# Mutating a minibinder against an LtfC/p132/Gp6 beta-sandwich domain

The target was an LtfC/p132/Gp6 beta-sandwich domain-containing protein.

Target sequence: MIGDYGTVFTDMVVRRGQDFTHVFTLTAGQSFVGGTTADFEIYARDRETLLGFWPAASVTTTSVSVQVLAALLDAIPDGAFYTLYVQEPGYPRVAWFEGPVWRKGRA

Starting binder: SRELERLLRLLDRENRRNGRERVRRTLARTAGLSPAEQEAAVQADIAFIKRANRNAMSAILKQAGLDPEPQLVDLSDADFLQ

Predicted complex (target, then binder):
Amino acid sequence: MIGDYGTVFTDMVVRRGQDFTHVFTLTAGQSFVGGTTADFEIYARDRETLLGFWPAASVTTTSVSVQVLAALLDAIPDGAFYTLYVQEPGYPRVAWFEGPVWRKGRA
Amino acid sequence: SRELERLLRLLDRENRRNGRERVRRTLARTAGLSPAEQEAAVQADIAFIKRANRNAMSAILKQAGLDPEPQLVDLSDADFLQ
Repeated sequence: MIGDYGTVFTDMVVRRGQDFTHVFTLTAGQSFVGGTTADFEIYARDRETLLGFWPAASVTTTSVSVQVLAALLDAIPDGAFYTLYVQEPGYPRVAWFEGPVWRKGRA
Repeated sequence: SRELERLLRLLDRENRRNGRERVRRTLARTAGLSPAEQEAAVQADIAFIKRANRNAMSAILKQAGLDPEPQLVDLSDADFLQ
């Protein structure tokens, strides 16, 4: 499909008071070019209203780590939408992971 | 309240930190482009950062039952060029 770079669609779960820490990992045998950057962004349910952004905590040759403090996530409404963008030097910026943000547990 | 003020200060500090990192990465990525192209990319970052901050502060204030209009203060451009 034109414009689909193999973006992984998967849900993100948030709970009151819980930090989000996740490591997004490439398939075995694949690696990022040196200098790769990544950005984690959260939008409202409309997928247009930007609610927050976090440059990756780290980018290794095989992974991207993201950390978002609980206090900031507690302000994110149920049904928000996240996208993790990556860009290798010399390549287009692409959405690598994206999906809905579901609030579970306490309201 | 004291808890609300702490949350807003935390949001402000985190957005400033994240914004500076985002601009720093954009400057590195665009170093080979013309000065006009690099400036345009930085200004797009600043607009993006300000939008995120305003929206997040508004959401927090609304959840606390407050009118966000009198409380909103935009971050300055200088916050991201250091």

All structures and changes in binding described here were computed, and none was checked by experiment.

## 1. E14L, I49Y and A56W

The first variant combined E14L in helix 1 with I49Y and A56W in helix 2, and was predicted to bind far worse than the starting reference. Binder E14 had rested against target L72, binder I49 against target F53, and binder A56 had grazed target L51. The variant could not be placed reliably on the target. Two new aromatic rings may have crowded the interface.

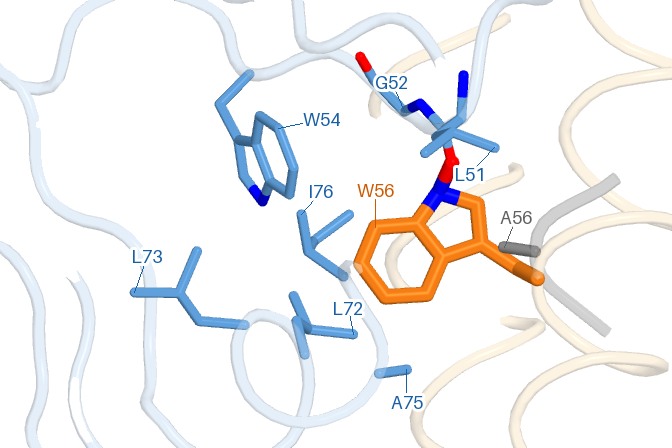
Binder A56W, with the old side chain gray, the new one orange, and target residues including L51, W54, L72 and I76 blue. Here and below, any dashes link polar atoms that lie close in one sampled model; only those that persist from model to model count as bonds in the text.

## 2. N18E and Q63G

Pairing N18E in helix 1 with Q63G in helix 2 had a strongly negative predicted effect. Binder N18 had hydrogen-bonded to the backbone of target F53 while lying against target F53, W54 and P55. Binder Q63 had bonded to the backbone of target A75. No dependable complex emerged, but neither glutamate nor glycine offers an amide's side-chain hydrogen-bond donor.

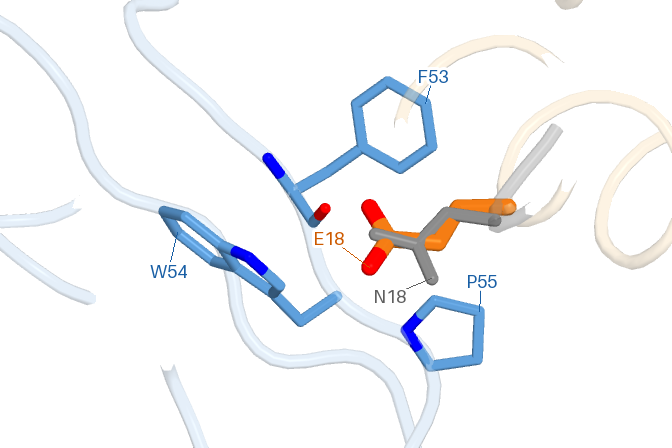
Binder N18E beside target F53, W54 and P55.

## 3. N18E and G19Y

With N18E and the adjacent G19Y, the modelled interaction became much weaker, and the binding geometry was uncertain. Binder G19 had only brushed target F53, where a tyrosine might lack room. Two poor variants now shared N18E, casting suspicion on it without isolating it.

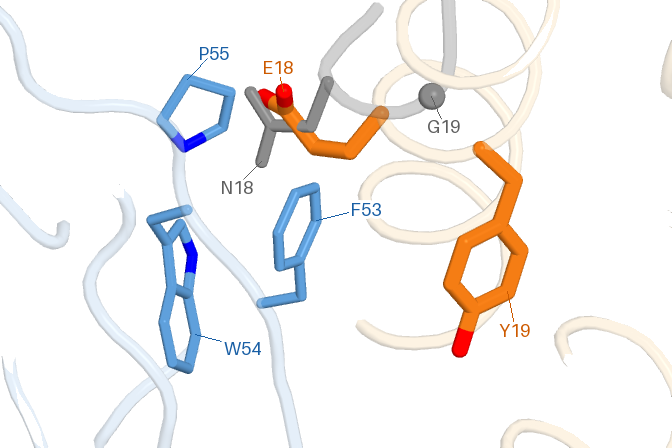
Binder N18E and G19Y near target F53, W54 and P55.

## 4. E21Q and L27R

The helix 1 mutations E21Q and L27R were expected to enhance affinity, and both entered the reference. Binder Q21 lay against target P55 just as the glutamate had, while position 27 had no lasting target contact in either form. The pair made the binder more positive, which might suit the target's acidic D39 and E41, but the contacts themselves did not explain the gain.

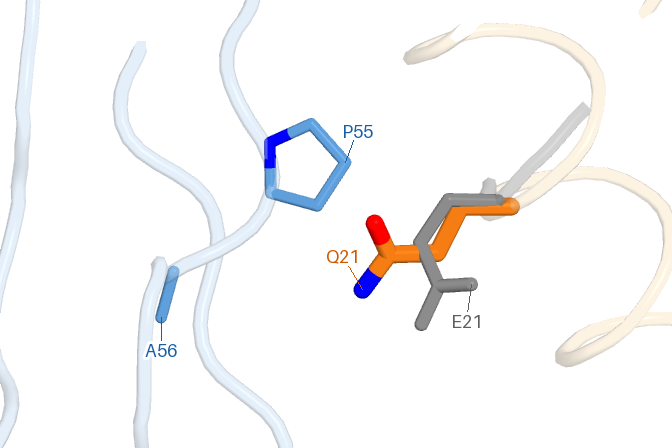
Binder E21Q next to target P55 and A56.

## 5. N15S and N18M

Introducing N15S and N18M into helix 1 gave a variant predicted to bind much worse. Binder position 15 grazed target F53 before and after. Binder M18 lay against target F53, W54 and P55 but lacked the backbone hydrogen bond, and binder L10 lost touch with target L69. This suggested that hydrophobic contact could not replace the asparagine's polar bond.

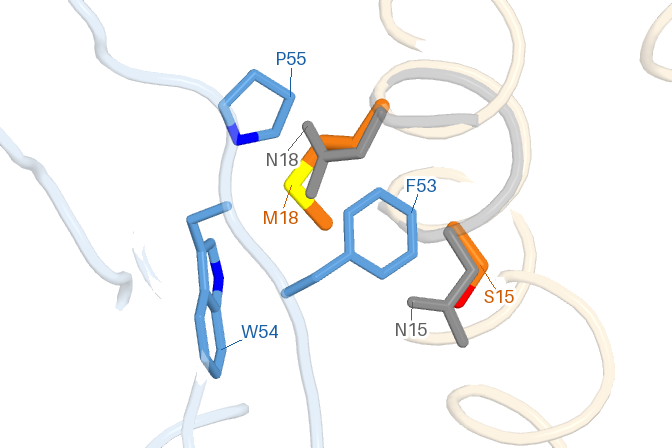
Binder N18M and N15S with target F53, W54 and P55.

## 6. N18D and R25A

The predicted effect of N18D with R25A, both in helix 1, was sharply negative. In the reference, binder R25 touched target T37, hydrogen-bonded to the backbone of target A38 and formed a salt bridge with target D39. The variant gave no trustworthy complex. Alanine cannot supply those polar interactions, and aspartate lacks asparagine's donor group, so two anchors probably disappeared together.

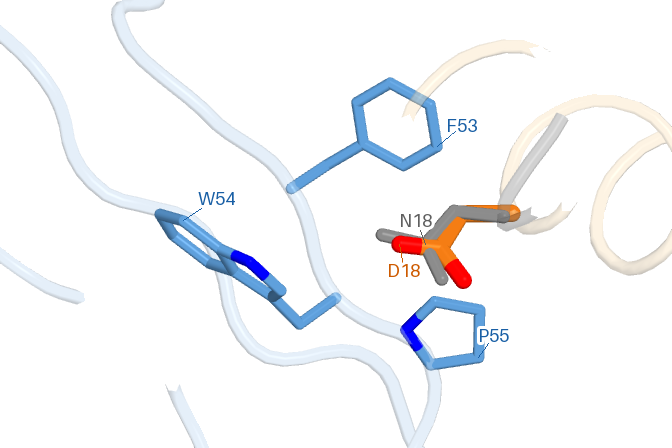
Binder N18D facing target F53, W54 and P55.

## 7. L7Y, L11N and R25H

Three helix 1 mutations, L7Y, L11N and R25H, were expected to reduce affinity greatly. Binder L7 had touched only target A71, whereas Y7 contacted target A71 and A75 and hydrogen-bonded to both backbones. Binder N11 still met target L72.

However, binder H25 merely skimmed target T37 and P55, giving up the arginine's polar bonds. Binder L10 also lost target L69 and L72, and binder E14 lost target L69. The tyrosine's new bonds apparently could not offset these losses.

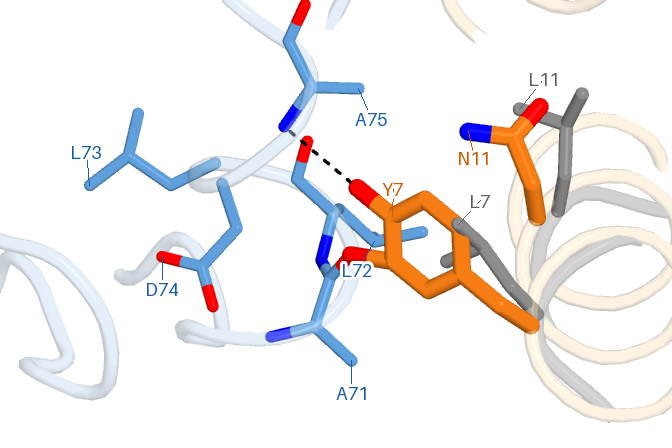
Binder L7Y and L11N along the target stretch from A71 to A75.

## 8. A56G and L72I

A variant carrying A56G in helix 2 and L72I in a binder loop was predicted to bind better, and it became the reference. Binder position 56 still only grazed target L51, and binder position 72 had no persistent contact before or after. Binder E14 even lost its contact with target L69. A subtle change in helix packing was possible, but the contacts offered no clear reason.

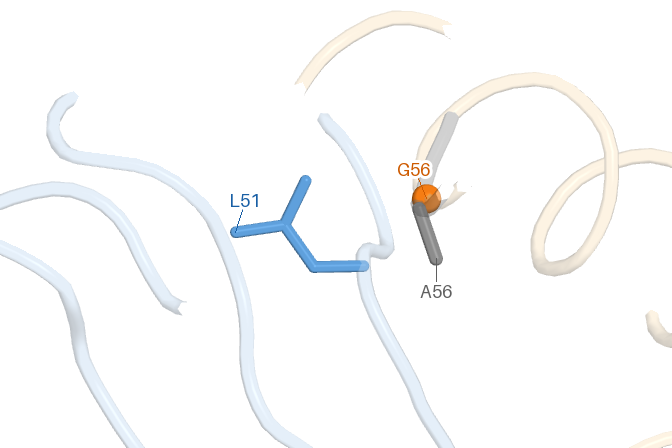
Binder A56G near target L51.

## 9. Q21E, N55D and D79E

The modelled interaction got weaker with the reversion Q21E, the helix 2 mutation N55D and the loop mutation D79E. Binder position 21 stayed against target P55, and position 79 remained off the interface. Binder D55 kept touching target T49 but lost the asparagine's hydrogen bond to the backbone of target L50, plausibly for want of a donor.

Binder R25 also traded target T37, A38 and D39 for a bond to the backbone of target A56, while binder R29 gained one to target Q87. These replacements seemed insufficient.

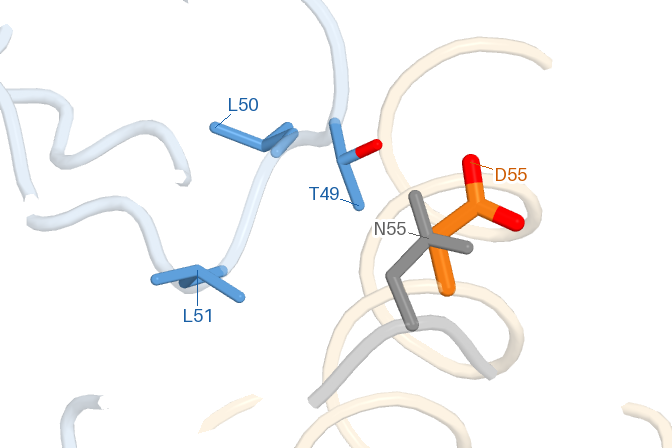
Binder N55D alongside target T49, L50 and L51.

## 10. A59L and Q63A

Together, A59L and Q63A in helix 2 left predicted binding essentially unchanged, so neither was kept. Binder A59 had touched target P77, and the larger leucine also reached target L51, A75 and I76. Binder Q63, by now only brushing target A75, I76 and P77, lost even that as alanine. Either the effects cancelled or the added hydrophobic contact was worth little.

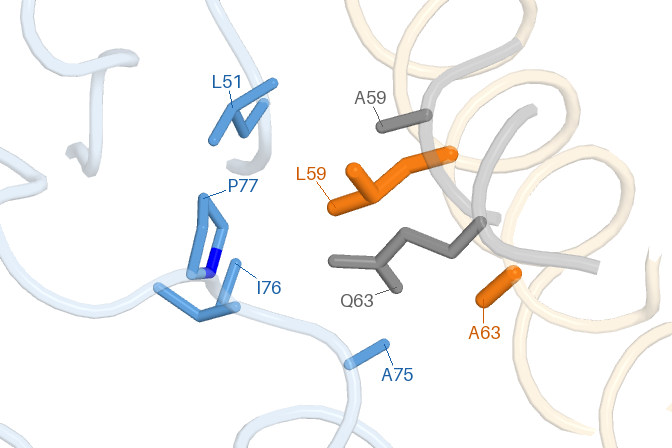
Binder A59L and Q63A with target L51, A75, I76 and P77.

## 11. N18F, I49L and Q63D

Combining N18F, I49L and Q63D had a large negative predicted effect, and the binder found no well-defined placement. Binder N18 and I49 had both contacted target F53, while binder Q63 sat at the interface's edge. Phenylalanine is bulky and cannot make the asparagine's hydrogen bond, which fitted the earlier results at position 18, though the other mutations may have contributed.

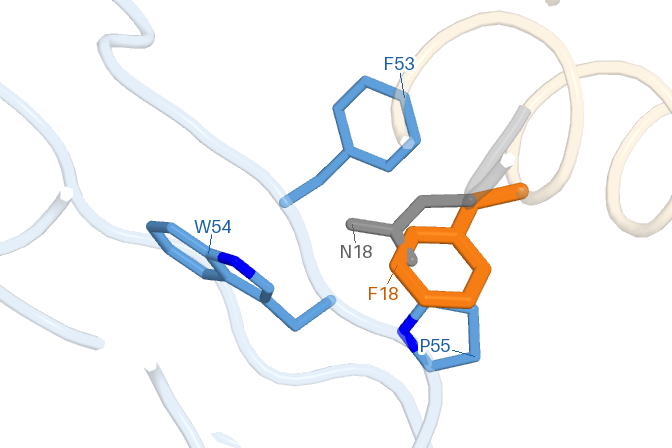
Binder N18F beside target F53, W54 and P55.

## 12. L11V and N18D

With L11V and N18D in helix 1, the binder was predicted to bind far worse. Binder V11 preserved the contact with target L72. Binder D18 still touched target F53 and P55, but lost target W54 and the backbone hydrogen bond. Farther along, binder R22 lost its salt bridge to target D39 and its contact with target F53, and binder R25 lost its bond to target A38.

A new bond from binder Q63 to the backbone of target D74 did not rescue the variant. Since aspartate nearly matches asparagine in shape, the amide's chemistry probably mattered more than its size.

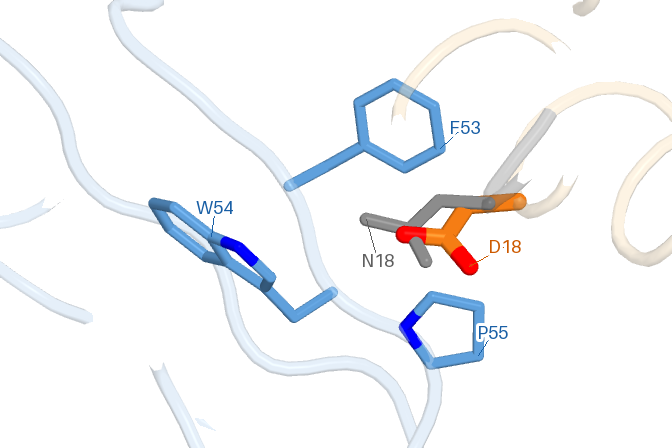
Binder N18D with target F53, W54 and P55.

## 13. L11D and I60M

L11D in helix 1 and I60M in helix 2 were expected to reduce affinity. Binder M60 met target A75 as the isoleucine had, but binder D11 scarcely reached target L72, against which the leucine had rested. Binder R22 also lost contact with target F53. A short, charged side chain facing a hydrophobic one was a likely cost.

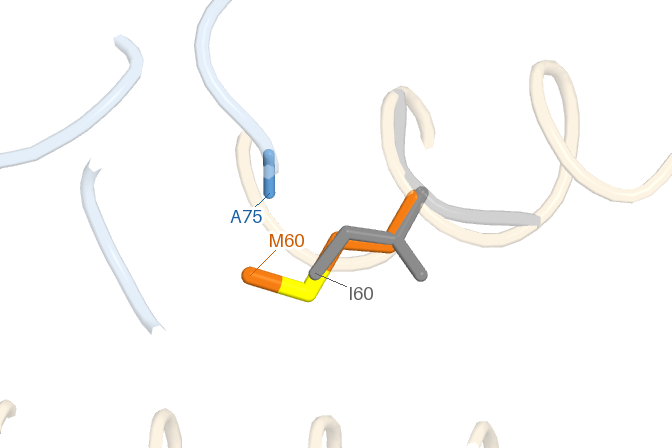
Binder I60M next to target A75.

## 14. R25E and I49K

R25E in helix 1 and I49K in helix 2 made the modelled interaction far weaker, leaving no reliable complex to inspect. Reversing the charge of binder R25 could have turned its attraction to target D39 into repulsion. Lysine also put a charge where binder I49 had met the hydrophobic target F53. Either could have been responsible.

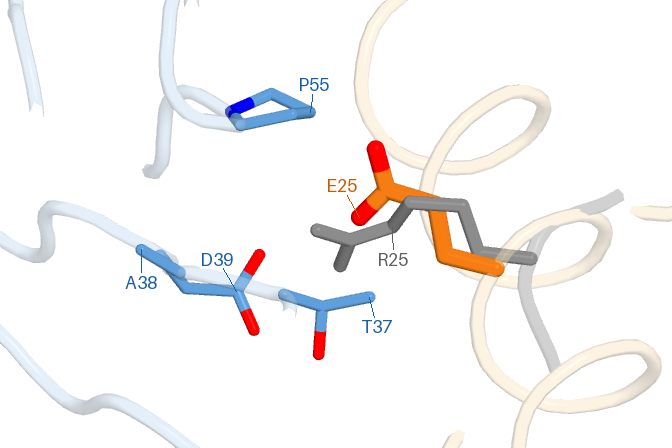
Binder R25E near target T37, A38, D39 and P55.

## 15. G19M and R29S

For G19M with R29S, both in helix 1, the predicted effect was strongly negative. Binder G19 and R29 had only lightly touched target F53 and Q87, respectively, and the new contacts could not be assigned with confidence. As with G19Y, a large side chain at position 19 may have kept the helix from approaching the target.

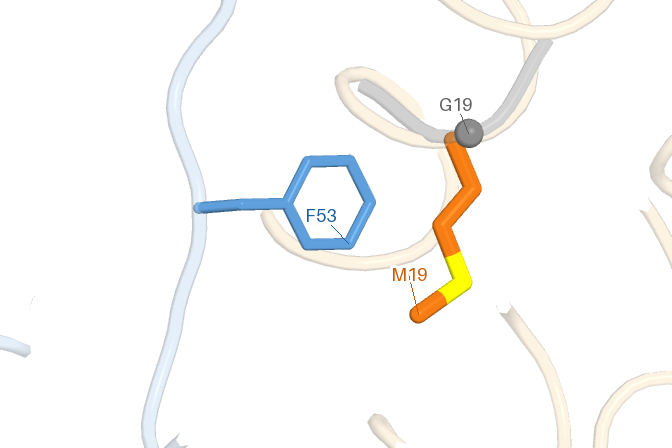
Binder G19M beside target F53.

## 16. D12R, L33M and D79E

The variant with D12R in helix 1 and the loop mutations L33M and D79E was predicted to bind better, and all three were carried forward. None of these positions contacted the target consistently, before or after, and binder R22 lost its contact with target F53. The contacts therefore did not account for the gain. D12R raised the binder's net charge, so longer-range electrostatics was one possibility.

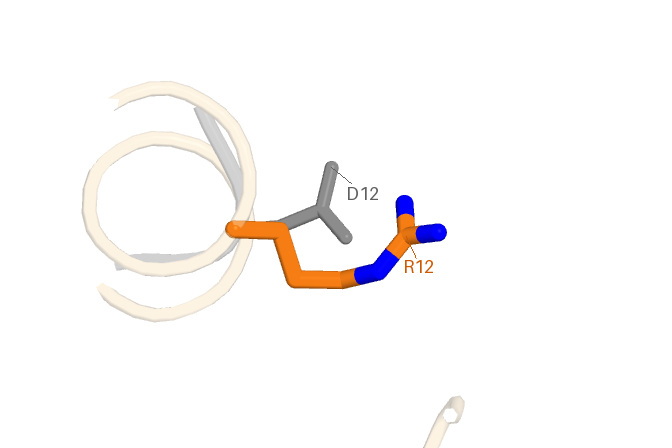
Binder D12R, with no target residue close enough to be drawn.

## 17. R29Q and Q63E

R29Q in helix 1 and Q63E in helix 2 were expected to reduce affinity sharply. Binder position 29 went from grazing target Q87 to grazing target T37, and position 63 lost its faint contact with target A75, I76 and P77. Such small shifts hardly explained the result, although both mutations made the binder more negative.

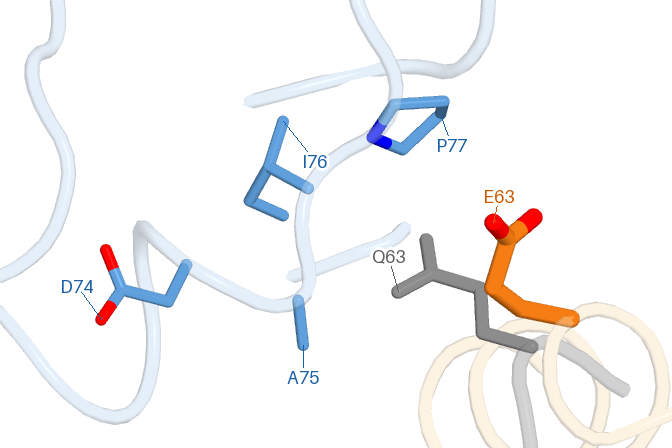
Binder Q63E near target D74, A75, I76 and P77.

## The final design and what the target wants

The best design was variant 16, which carried D12R, E21Q, L27R, L33M, A56G, L72I and D79E. It was predicted to bind far better than the starting binder, with a confidently modelled interface.

Final binder: SRELERLLRLLRRENRRNGRQRVRRTRARTAGMSPAEQEAAVQADIAFIKRANRNGMSAILKQAGLDPEPQIVDLSDAEFLQ

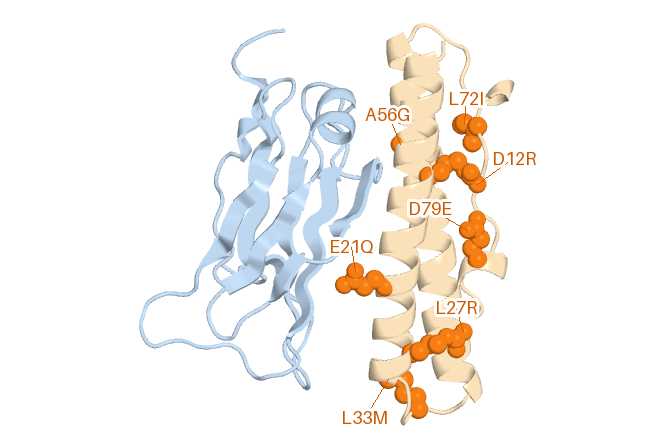
The final complex, with the target pale blue, the binder pale orange and the side chains that differ from the start as orange spheres.

The predictions favored keeping the binder's polar anchors. The best supported was N18, whose amide bonded to the backbone of target F53. Every variant with glutamate, aspartate, methionine or phenylalanine there was predicted to bind far worse, though each carried other mutations. Also favored were arginine at binder position 25, reaching target A38 and D39, and asparagine at 55, bonding to target L50. Binder R22, never mutated, formed salt bridges with target D39 and E41 despite lying near target R93.

Around these anchors, the favored designs kept hydrophobic side chains. Binder F48, I49 and A52 covered the patch around target L50 and F53. Binder L7, L10 and L11 lay along target L69, A71 and L72, while binder A59 and I60 met target P77 and A75.

The predictions argued against bulk at binder position 19, charges at 11 or 49, and replacing N18 or R25. Gains came from mutations at or beyond the interface's edge, and often accompanied a more positive binder. Because mutations always came in groups, these preferences remain inferences.